Engineer: Which surface of the target does the binder cover? The target is a PqqD family protein from Cyanobacteriota, possibly one domain of it, and the binder is an antibody Fv.

Target: MTSQTLKISPTSMISPAQNQIASELGGEAVILNLESGMYYGLNEVGASVWEFIQKPCTFASILEHLLAEYDVQPDICEHDLNTILSEMQHAHLIEVSDETVE

Starting Fv: VH: EVQLVESGGGLVQPGGSLRLSCAASGYTFSDFYRNWVRQAPGKGLEWVGWIITIGGYATYAADFKRRFTFSLDTSKSTAYLQMNSLRAEDTAVYYCAKIGEFSTFFESPLHVWGQGTLVTVSS VL: DIQMTQSPSSLSASVGDRVTITCSASQDIEYPLNWYQQKPGKAPKVLIYFASFLQSGVPSRFSGSGSGTDFTLTISSLQPEDFATYYCQQYGPSPQTFGQGTKVEIK

Modelled complex:
Amino acid sequence: MTSQTLKISPTSMISPAQNQIASELGGEAVILNLESGMYYGLNEVGASVWEFIQKPCTFASILEHLLAEYDVQPDICEHDLNTILSEMQHAHLIEVSDETVE
Amino acid sequence: EVQLVESGGGLVQPGGSLRLSCAASGYTFSDFYRNWVRQAPGKGLEWVGWIITIGGYATYAADFKRRFTFSLDTSKSTAYLQMNSLRAEDTAVYYCAKIGEFSTFFESPLHVWGQGTLVTVSS
Amino acid sequence: DIQMTQSPSSLSASVGDRVTITCSASQDIEYPLNWYQQKPGKAPKVLIYFASFLQSGVPSRFSGSGSGTDFTLTISSLQPEDFATYYCQQYGPSPQTFGQGTKVEIK
């Protein structure tokens, strides 16, 4: 699998952006950006990720969630997760932030 | 394997109407959205618009807004393009497509185009 | 409406050549840009989506880059099956618009 995405840190916080709505059917999701009128489709696994991040969470926690649900190699799962989150970030569907050490 | 098949093209006189169909097979989720794109003979691609059932949205390029209407029948996995008041410049191959999707986990993103249906508007 | 201007309109190249096609938007569109390959009598095929992501099943010799107004499709080593017409498409601001196409021909 090839991707031209930036690597997201395991400790980066992932949260949904504003101004979109989603609808779910059959385990899949469609997300509409209310400002642009653009839509985005997610398969069952992508929809699971989208649901998980509705509460702010770290990349590492999302990865742990997926590895617990799916029988998949960790490095492949991490790569695919980074890819879909990078796509979502570029589409302004999520925000990715690094936390400051307290 | 997901496939989109357009149908309903043909020869029609200026001022006439035609309804195109875009049937999906092998995949049921994306029945909630379709793009329409056309290509006049020897010319480039032109976006006609898209329909998505979430929130009841349909968007058309300005030139088509009053003459073309999109609809979806999710029970048949089929999208429709109703074209009215057709003009010679509407002569084109009409494609339906699913585009703008993300890379899906463990699978490639679903970007699918039909093979197109030819509409000829001529006296 | 956002105009997408491709350059060049056509080019001749040999197998093994590095080919670069550009697409300029009349306004900032950030990232929502696809690159398509189309052969005569066929539907377009997505190569690159969202400016820089390679569609699965597309050879790694294809790559996309850019953001904002200036985008580039690169074929690092042209192959015989790559002779085709290439289009960019922005799908950010409505209406979505395509570039006019770039025909890549054998030299």

Analyst: It covers a set of strands, including Val30 and Met38 to Leu42, and neighboring helices bearing Val45, Ile84 and Glu87. All structures and binding effects here come from computation, not measurement. Numbering is sequential along each chain. Binder residues are marked HC (heavy chain) or LC (light chain), and unmarked residues are the target's.

Engineer: What does LC G92Y do, in CDR-L3?

Analyst: LC Gly92 only grazes Ser36 and Met38. The variant underperforms the starting design in silico. It has no reliable pose, so a lack of room for the ring is only a guess.

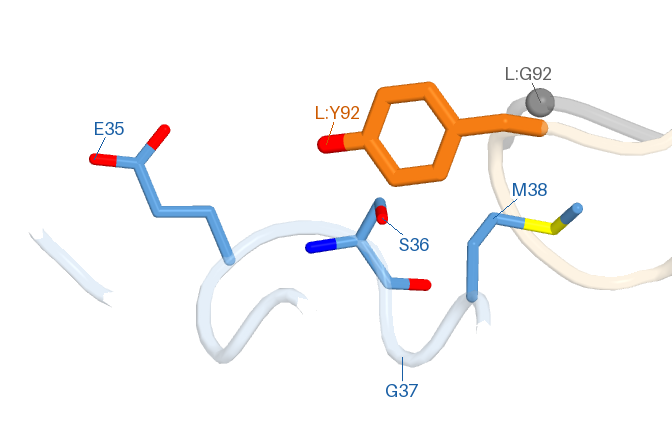
LC G92Y laid onto the earlier pose near Ser36 and Met38, with the old side chain gray, the new one orange and target residues blue. In every panel, a dashed line is a polar contact in that particular model; only those that persist from model to model count as bonds in the text.

Engineer: And HC Y33V with HC F106W?

Analyst: HC Tyr33 in CDR-H1 rests on Val30 and Tyr39. HC Phe106 in CDR-H3 meets Val45, Val72 and Cys77, and its backbone hydrogen-bonds to Asp80. The pair is predicted to improve binding and becomes the current lead. The valine keeps Tyr39, while the tryptophan trades Cys77 for Tyr70. HC Phe102 loses several contacts. The broader ring may cover this hydrophobic patch better, but either mutation could be responsible.

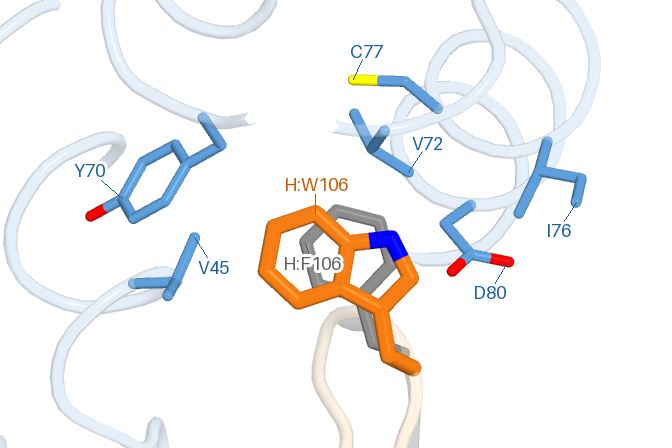
HC F106W beside Val45, Tyr70, Val72 and Asp80.

Engineer: What about HC F29Y, HC I99V and LC G92S?

Analyst: HC Phe29 lies against Leu25 and Glu28, the HC Ile99 backbone bonds to Tyr39, and LC Gly92 brushes Met38. Together the mutations underperform the current lead in silico. The pose moves, the tyrosine finds no stable contact, and HC Ser103 loses its bonds to Tyr40 and Glu87. The valine packs on Tyr39 and the new serine on Met38, apparently without making up the loss.

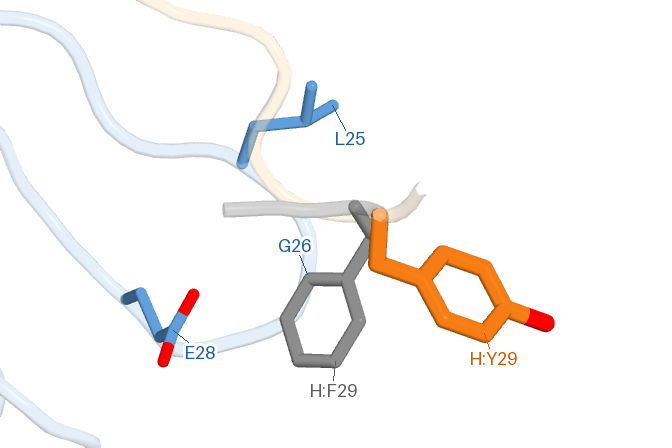
HC F29Y near Leu25, Gly26 and Glu28.

Engineer: How does HC F102N fare?

Analyst: In the current lead, HC Phe102 in CDR-H3 sits against Gly41. Asparagine is predicted to impair binding. No dependable pose emerges, but a polar amide may be a poor match for the hydrophobic surface nearby.

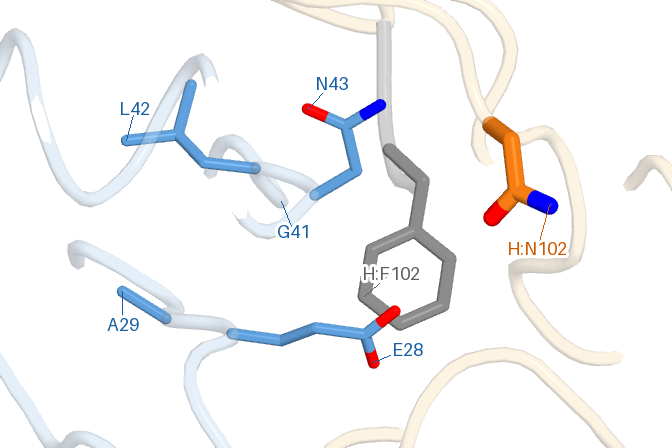
HC F102N laid onto the earlier pose near Gly41, Leu42 and Asn43.

Engineer: Take HC G55L, LC E30D and LC P93Q together.

Analyst: HC Gly55 in CDR-H2 and LC Pro93 have no lasting target contact, and LC Glu30 in CDR-L1 hydrogen-bonds to His90. This variant outperforms the current lead in silico and replaces it. The leucine reaches Ser23 and Val30, the shorter aspartate both bonds to and packs against His90, and the glutamine skims Ser36 and Met38. HC Phe102 also regains Tyr40, Glu87 and Met88. Added packing is a plausible cause, though no single mutation can be credited.

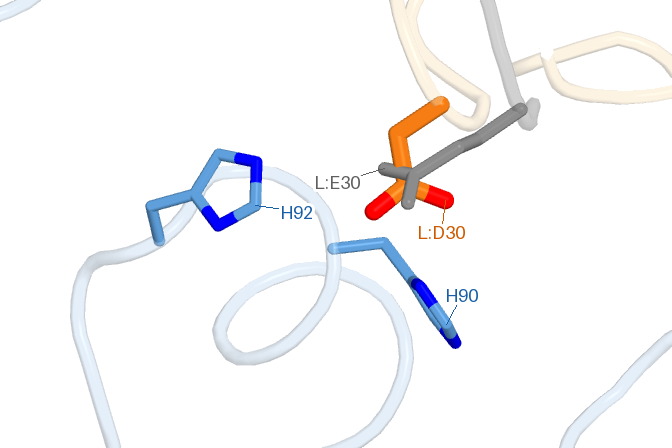
LC E30D beside His90 and His92.

Engineer: What happens with HC N35R, HC S103I and LC P32R?

Analyst: HC Asn35 hydrogen-bonds to Tyr39, HC Ser103 bonds to Glu87 through backbone and side chain, and LC Pro32 lightly touches Tyr40 and His90. The set is predicted to impair binding severely. The pose is uncertain, but isoleucine has no hydroxyl to offer Glu87, and the long, charged arginines may not fit.

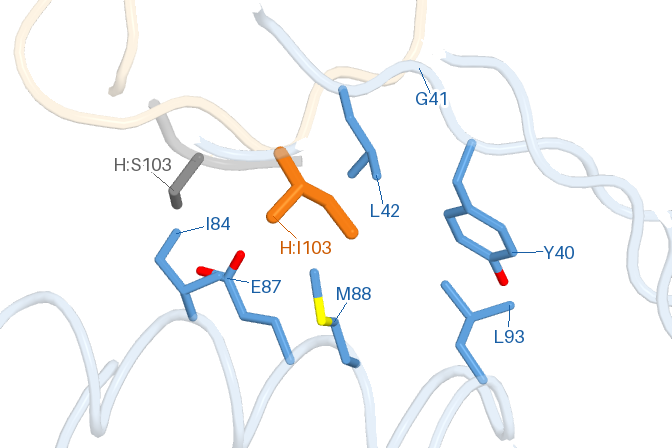
HC S103I near Tyr40, Ile84 and Glu87.

Engineer: And LC G92V alone?

Analyst: LC Gly92 now sits in faint contact with Ser36, Met38 and Tyr40. Valine underperforms by a wide margin in silico. It makes little contact itself, yet the binder shifts and HC Phe102 leaves Tyr40, Glu87 and Met88. Given the tyrosine and serine variants too, this loop may need glycine's small size or backbone freedom.

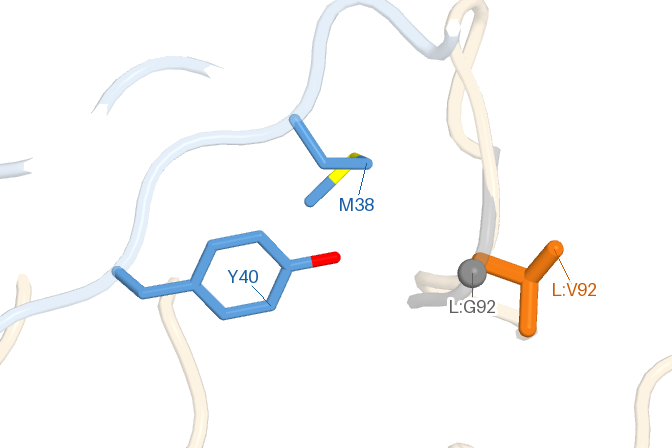
LC G92V near Met38 and Tyr40.

Engineer: What about HC S103Q, HC F105M and HC W106Y, all in CDR-H3?

Analyst: HC Ser103 holds Glu87, and HC Phe105 occupies a pocket formed by Val45, Val49, Leu66, Asp80, Leu81 and Ile84. HC Trp106 touches Val72 and bonds to Asp80 through its backbone. In silico, the variant heavily underperforms. In its altered pose, the methionine and tyrosine move over to Tyr40 and Glu87, and the glutamine just reaches Asn43. Vacating the pocket probably contributes.

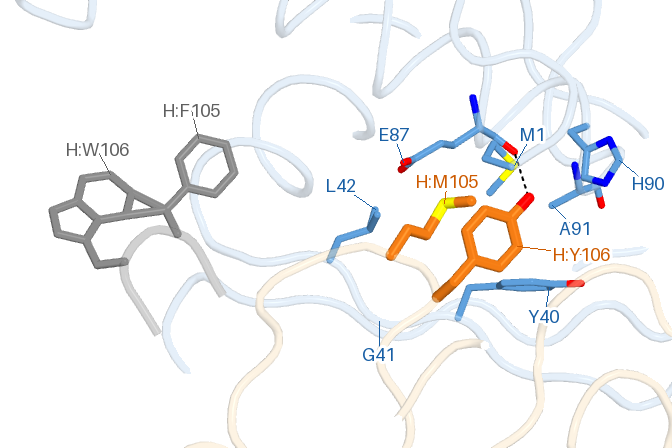
HC F105M and HC W106Y near Tyr40, Leu42 and Glu87, with the old binder laid onto the new pose.

Engineer: How about HC N35Y?

Analyst: It replaces the amide that hydrogen-bonds to Tyr39, and is predicted to impair binding sharply. The new ring packs on Tyr39 without that bond. The HC Ser103 backbone bond to Glu87 and the LC Asp30 bond to His90 also disappear, suggesting that bulk here disturbs the wider fit.

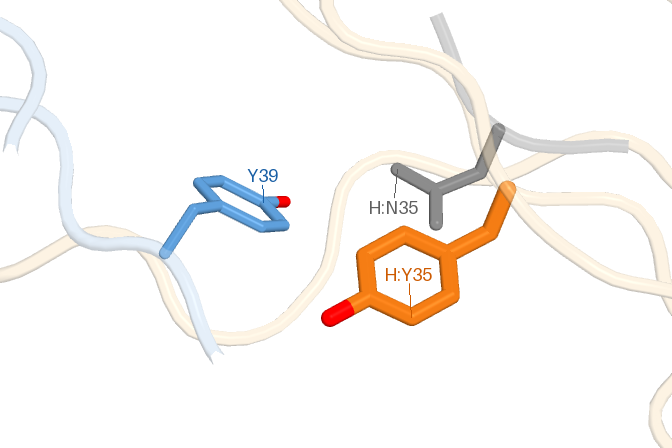
HC N35Y beside Tyr39.

Engineer: Then HC I54R, HC F102K and HC S103R?

Analyst: HC Ile54 covers Ser23 and Leu25, and HC Ser103 bonds to Glu87. HC Phe102 contacts Tyr40, Leu42, Glu87, Met88, Ala91 and Leu93, and bonds backbone to backbone with Gly41. The variant underperforms badly in silico. Without a trustworthy pose, I can only infer that positive charges poorly replace this packing, even with Glu87 nearby.

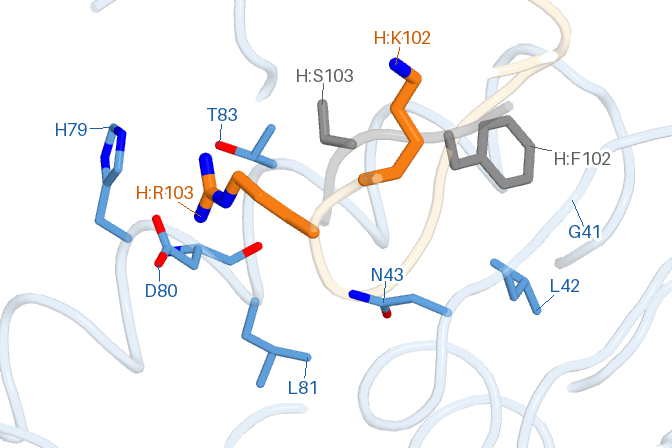
HC F102K and HC S103R laid onto the earlier pose near Leu42, Asn43 and Asp80.

Engineer: What does HC F105W do?

Analyst: It enlarges the ring in the pocket between Val45 and Ile84. The mutation is predicted to impair binding greatly. Tryptophan keeps the pocket contacts and adds a backbone bond to Asn43, but HC Phe102 loses Tyr40 and Glu87, and HC Ile52 loses Val30. The larger ring may fit only by displacing other parts of the binder.

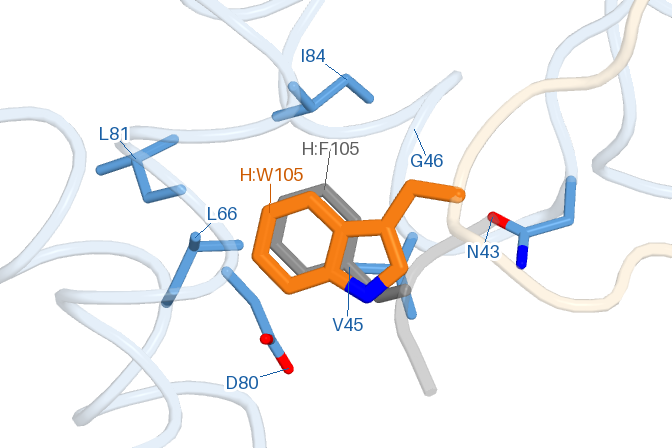
HC F105W near Val45, Leu66, Leu81 and Ile84, with the old binder laid onto the new pose.

Engineer: And HC F105D?

Analyst: The same pocket-filling phenylalanine gives way to a small acid. This underperforms in silico, though less drastically. Aspartate abandons the pocket and hydrogen-bonds to Asn43, while HC Trp106 loses Val72 and its bond to Asp80. A carboxylate is probably unwelcome among hydrophobic residues and next to an acid.

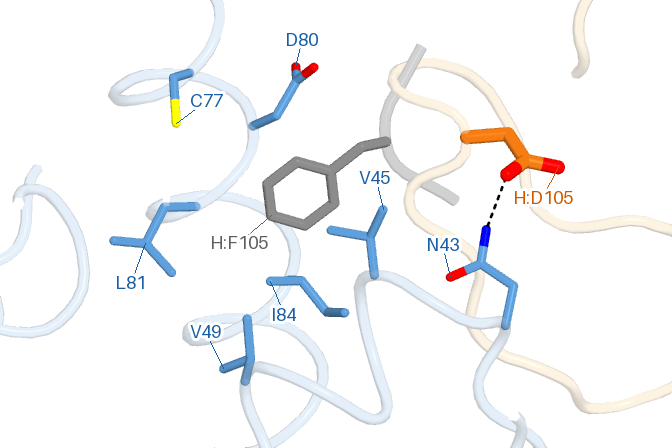
HC F105D near Asn43, Val45, Asp80 and Ile84.

Engineer: What comes of HC F32G, HC W50I and HC F102H?

Analyst: HC Phe32 leans on Leu25, HC Trp50 on Leu32 and Tyr39, and HC Phe102 on the patch around Tyr40 and Leu42. The combination is predicted to impair binding substantially. The binder repositions, glycine and histidine make no consistent contact, and isoleucine keeps only Tyr39. HC Ser103 also releases Glu87. Losing so much hydrophobic surface at once is the likely cause.

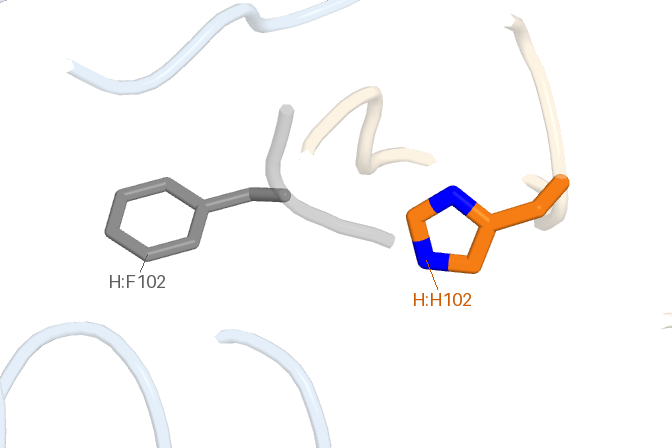
HC F102H, with the old binder laid onto the new pose and no target residue close enough to draw.

Engineer: How does HC T104N compare?

Analyst: HC Thr104 packs against Asn43. Despite its similar size, asparagine strongly underperforms in silico. It gains a backbone bond to Asn43, but the pose changes and HC Phe102 comes off Tyr40, Glu87 and Met88. Threonine's branched side chain may help shape the loop, though the contacts don't establish that.

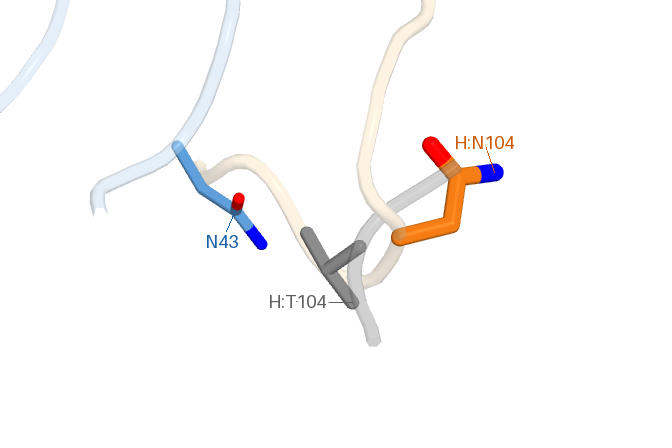
HC T104N beside Asn43.

Engineer: What about HC G100Y?

Analyst: HC Gly100 in CDR-H3 bonds backbone to backbone with Gly41. Tyrosine is predicted to improve binding, making this the current lead. The bond survives, and the ring adds packing on Met38 and Tyr39. It appears to fill free space without costing other contacts.

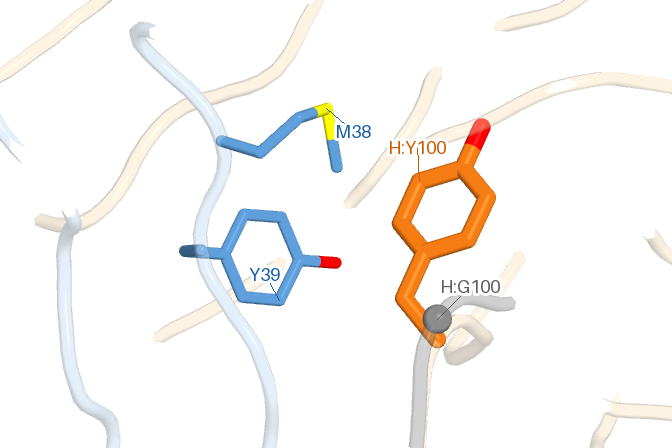
HC G100Y beside Met38 and Tyr39.

Engineer: And HC F102L?

Analyst: HC Phe102 now contacts Tyr40, Leu42, Ile84, Glu87, Met88, Ala91 and Leu93, with its backbone bonded to Gly41. Leucine outperforms it in silico and is carried forward. It retains Tyr40, Leu42, Glu87 and the Gly41 bond but drops the rest, and HC Leu55 loses Val30. The contacts don't explain the gain. Leucine may fit with less strain while staying hydrophobic, unlike the asparagine, lysine and histidine tried here.

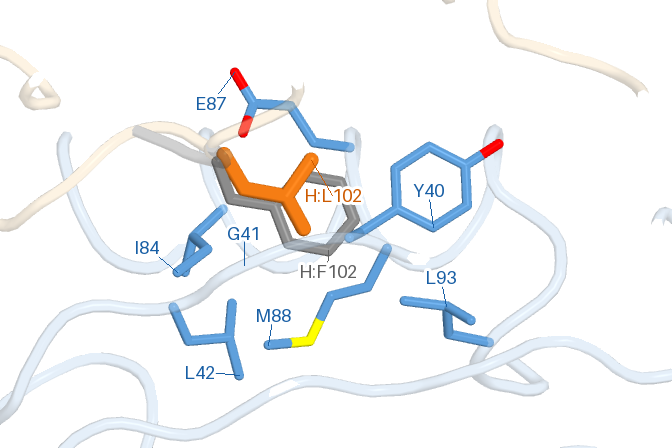
HC F102L near Tyr40, Gly41, Leu42 and Glu87.

Engineer: Which design is best overall?

Analyst: That last variant, which far outperforms the start in silico and has a confidently predicted interface. It carries HC Y33V, G55L, F106W, G100Y and F102L, plus LC E30D and P93Q.

Final Fv: VH: EVQLVESGGGLVQPGGSLRLSCAASGYTFSDFVRNWVRQAPGKGLEWVGWIITILGYATYAADFKRRFTFSLDTSKSTAYLQMNSLRAEDTAVYYCAKIYELSTFWESPLHVWGQGTLVTVSS VL: DIQMTQSPSSLSASVGDRVTITCSASQDIDYPLNWYQQKPGKAPKVLIYFASFLQSGVPSRFSGSGSGTDFTLTISSLQPEDFATYYCQQYGQSPQTFGQGTKVEIK

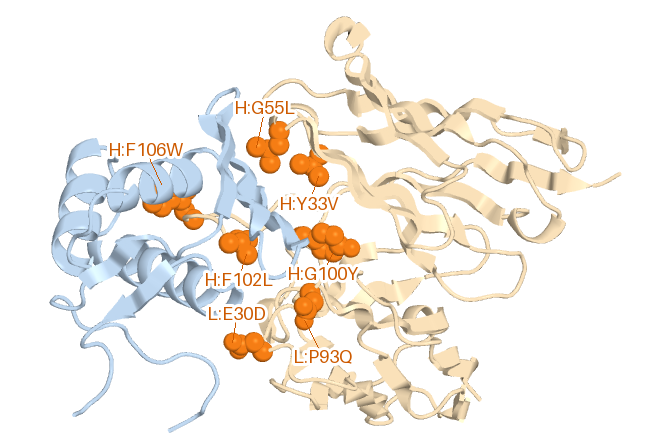
The final complex, with the target pale blue, the binder pale orange and the side chains that differ from the start as orange spheres.

Engineer: What does this target want from a binder?

Analyst: The predictions favor a CDR-H3 that bonds to the Gly41 backbone and presents well-sized hydrophobic side chains. That means tyrosine at HC 100 over Met38 and Tyr39, leucine at HC 102 against Tyr40 and Leu42, and phenylalanine at HC 105 in the pocket between Val45 and Ile84. They also favor keeping compact polar residues: HC Asn35 for Tyr39, HC Thr104 for Asn43 and HC Ser103 for Glu87. Support for that serine, for HC Trp106 near Tyr70 and for HC Leu55 on the strands comes only from combined mutations.

The predictions argue against polar or charged residues at HC 102, an acid or a larger ring at HC 105, bulk at HC 35 and replacing LC Gly92. An added contact seems to help only when the surrounding interface stays in place.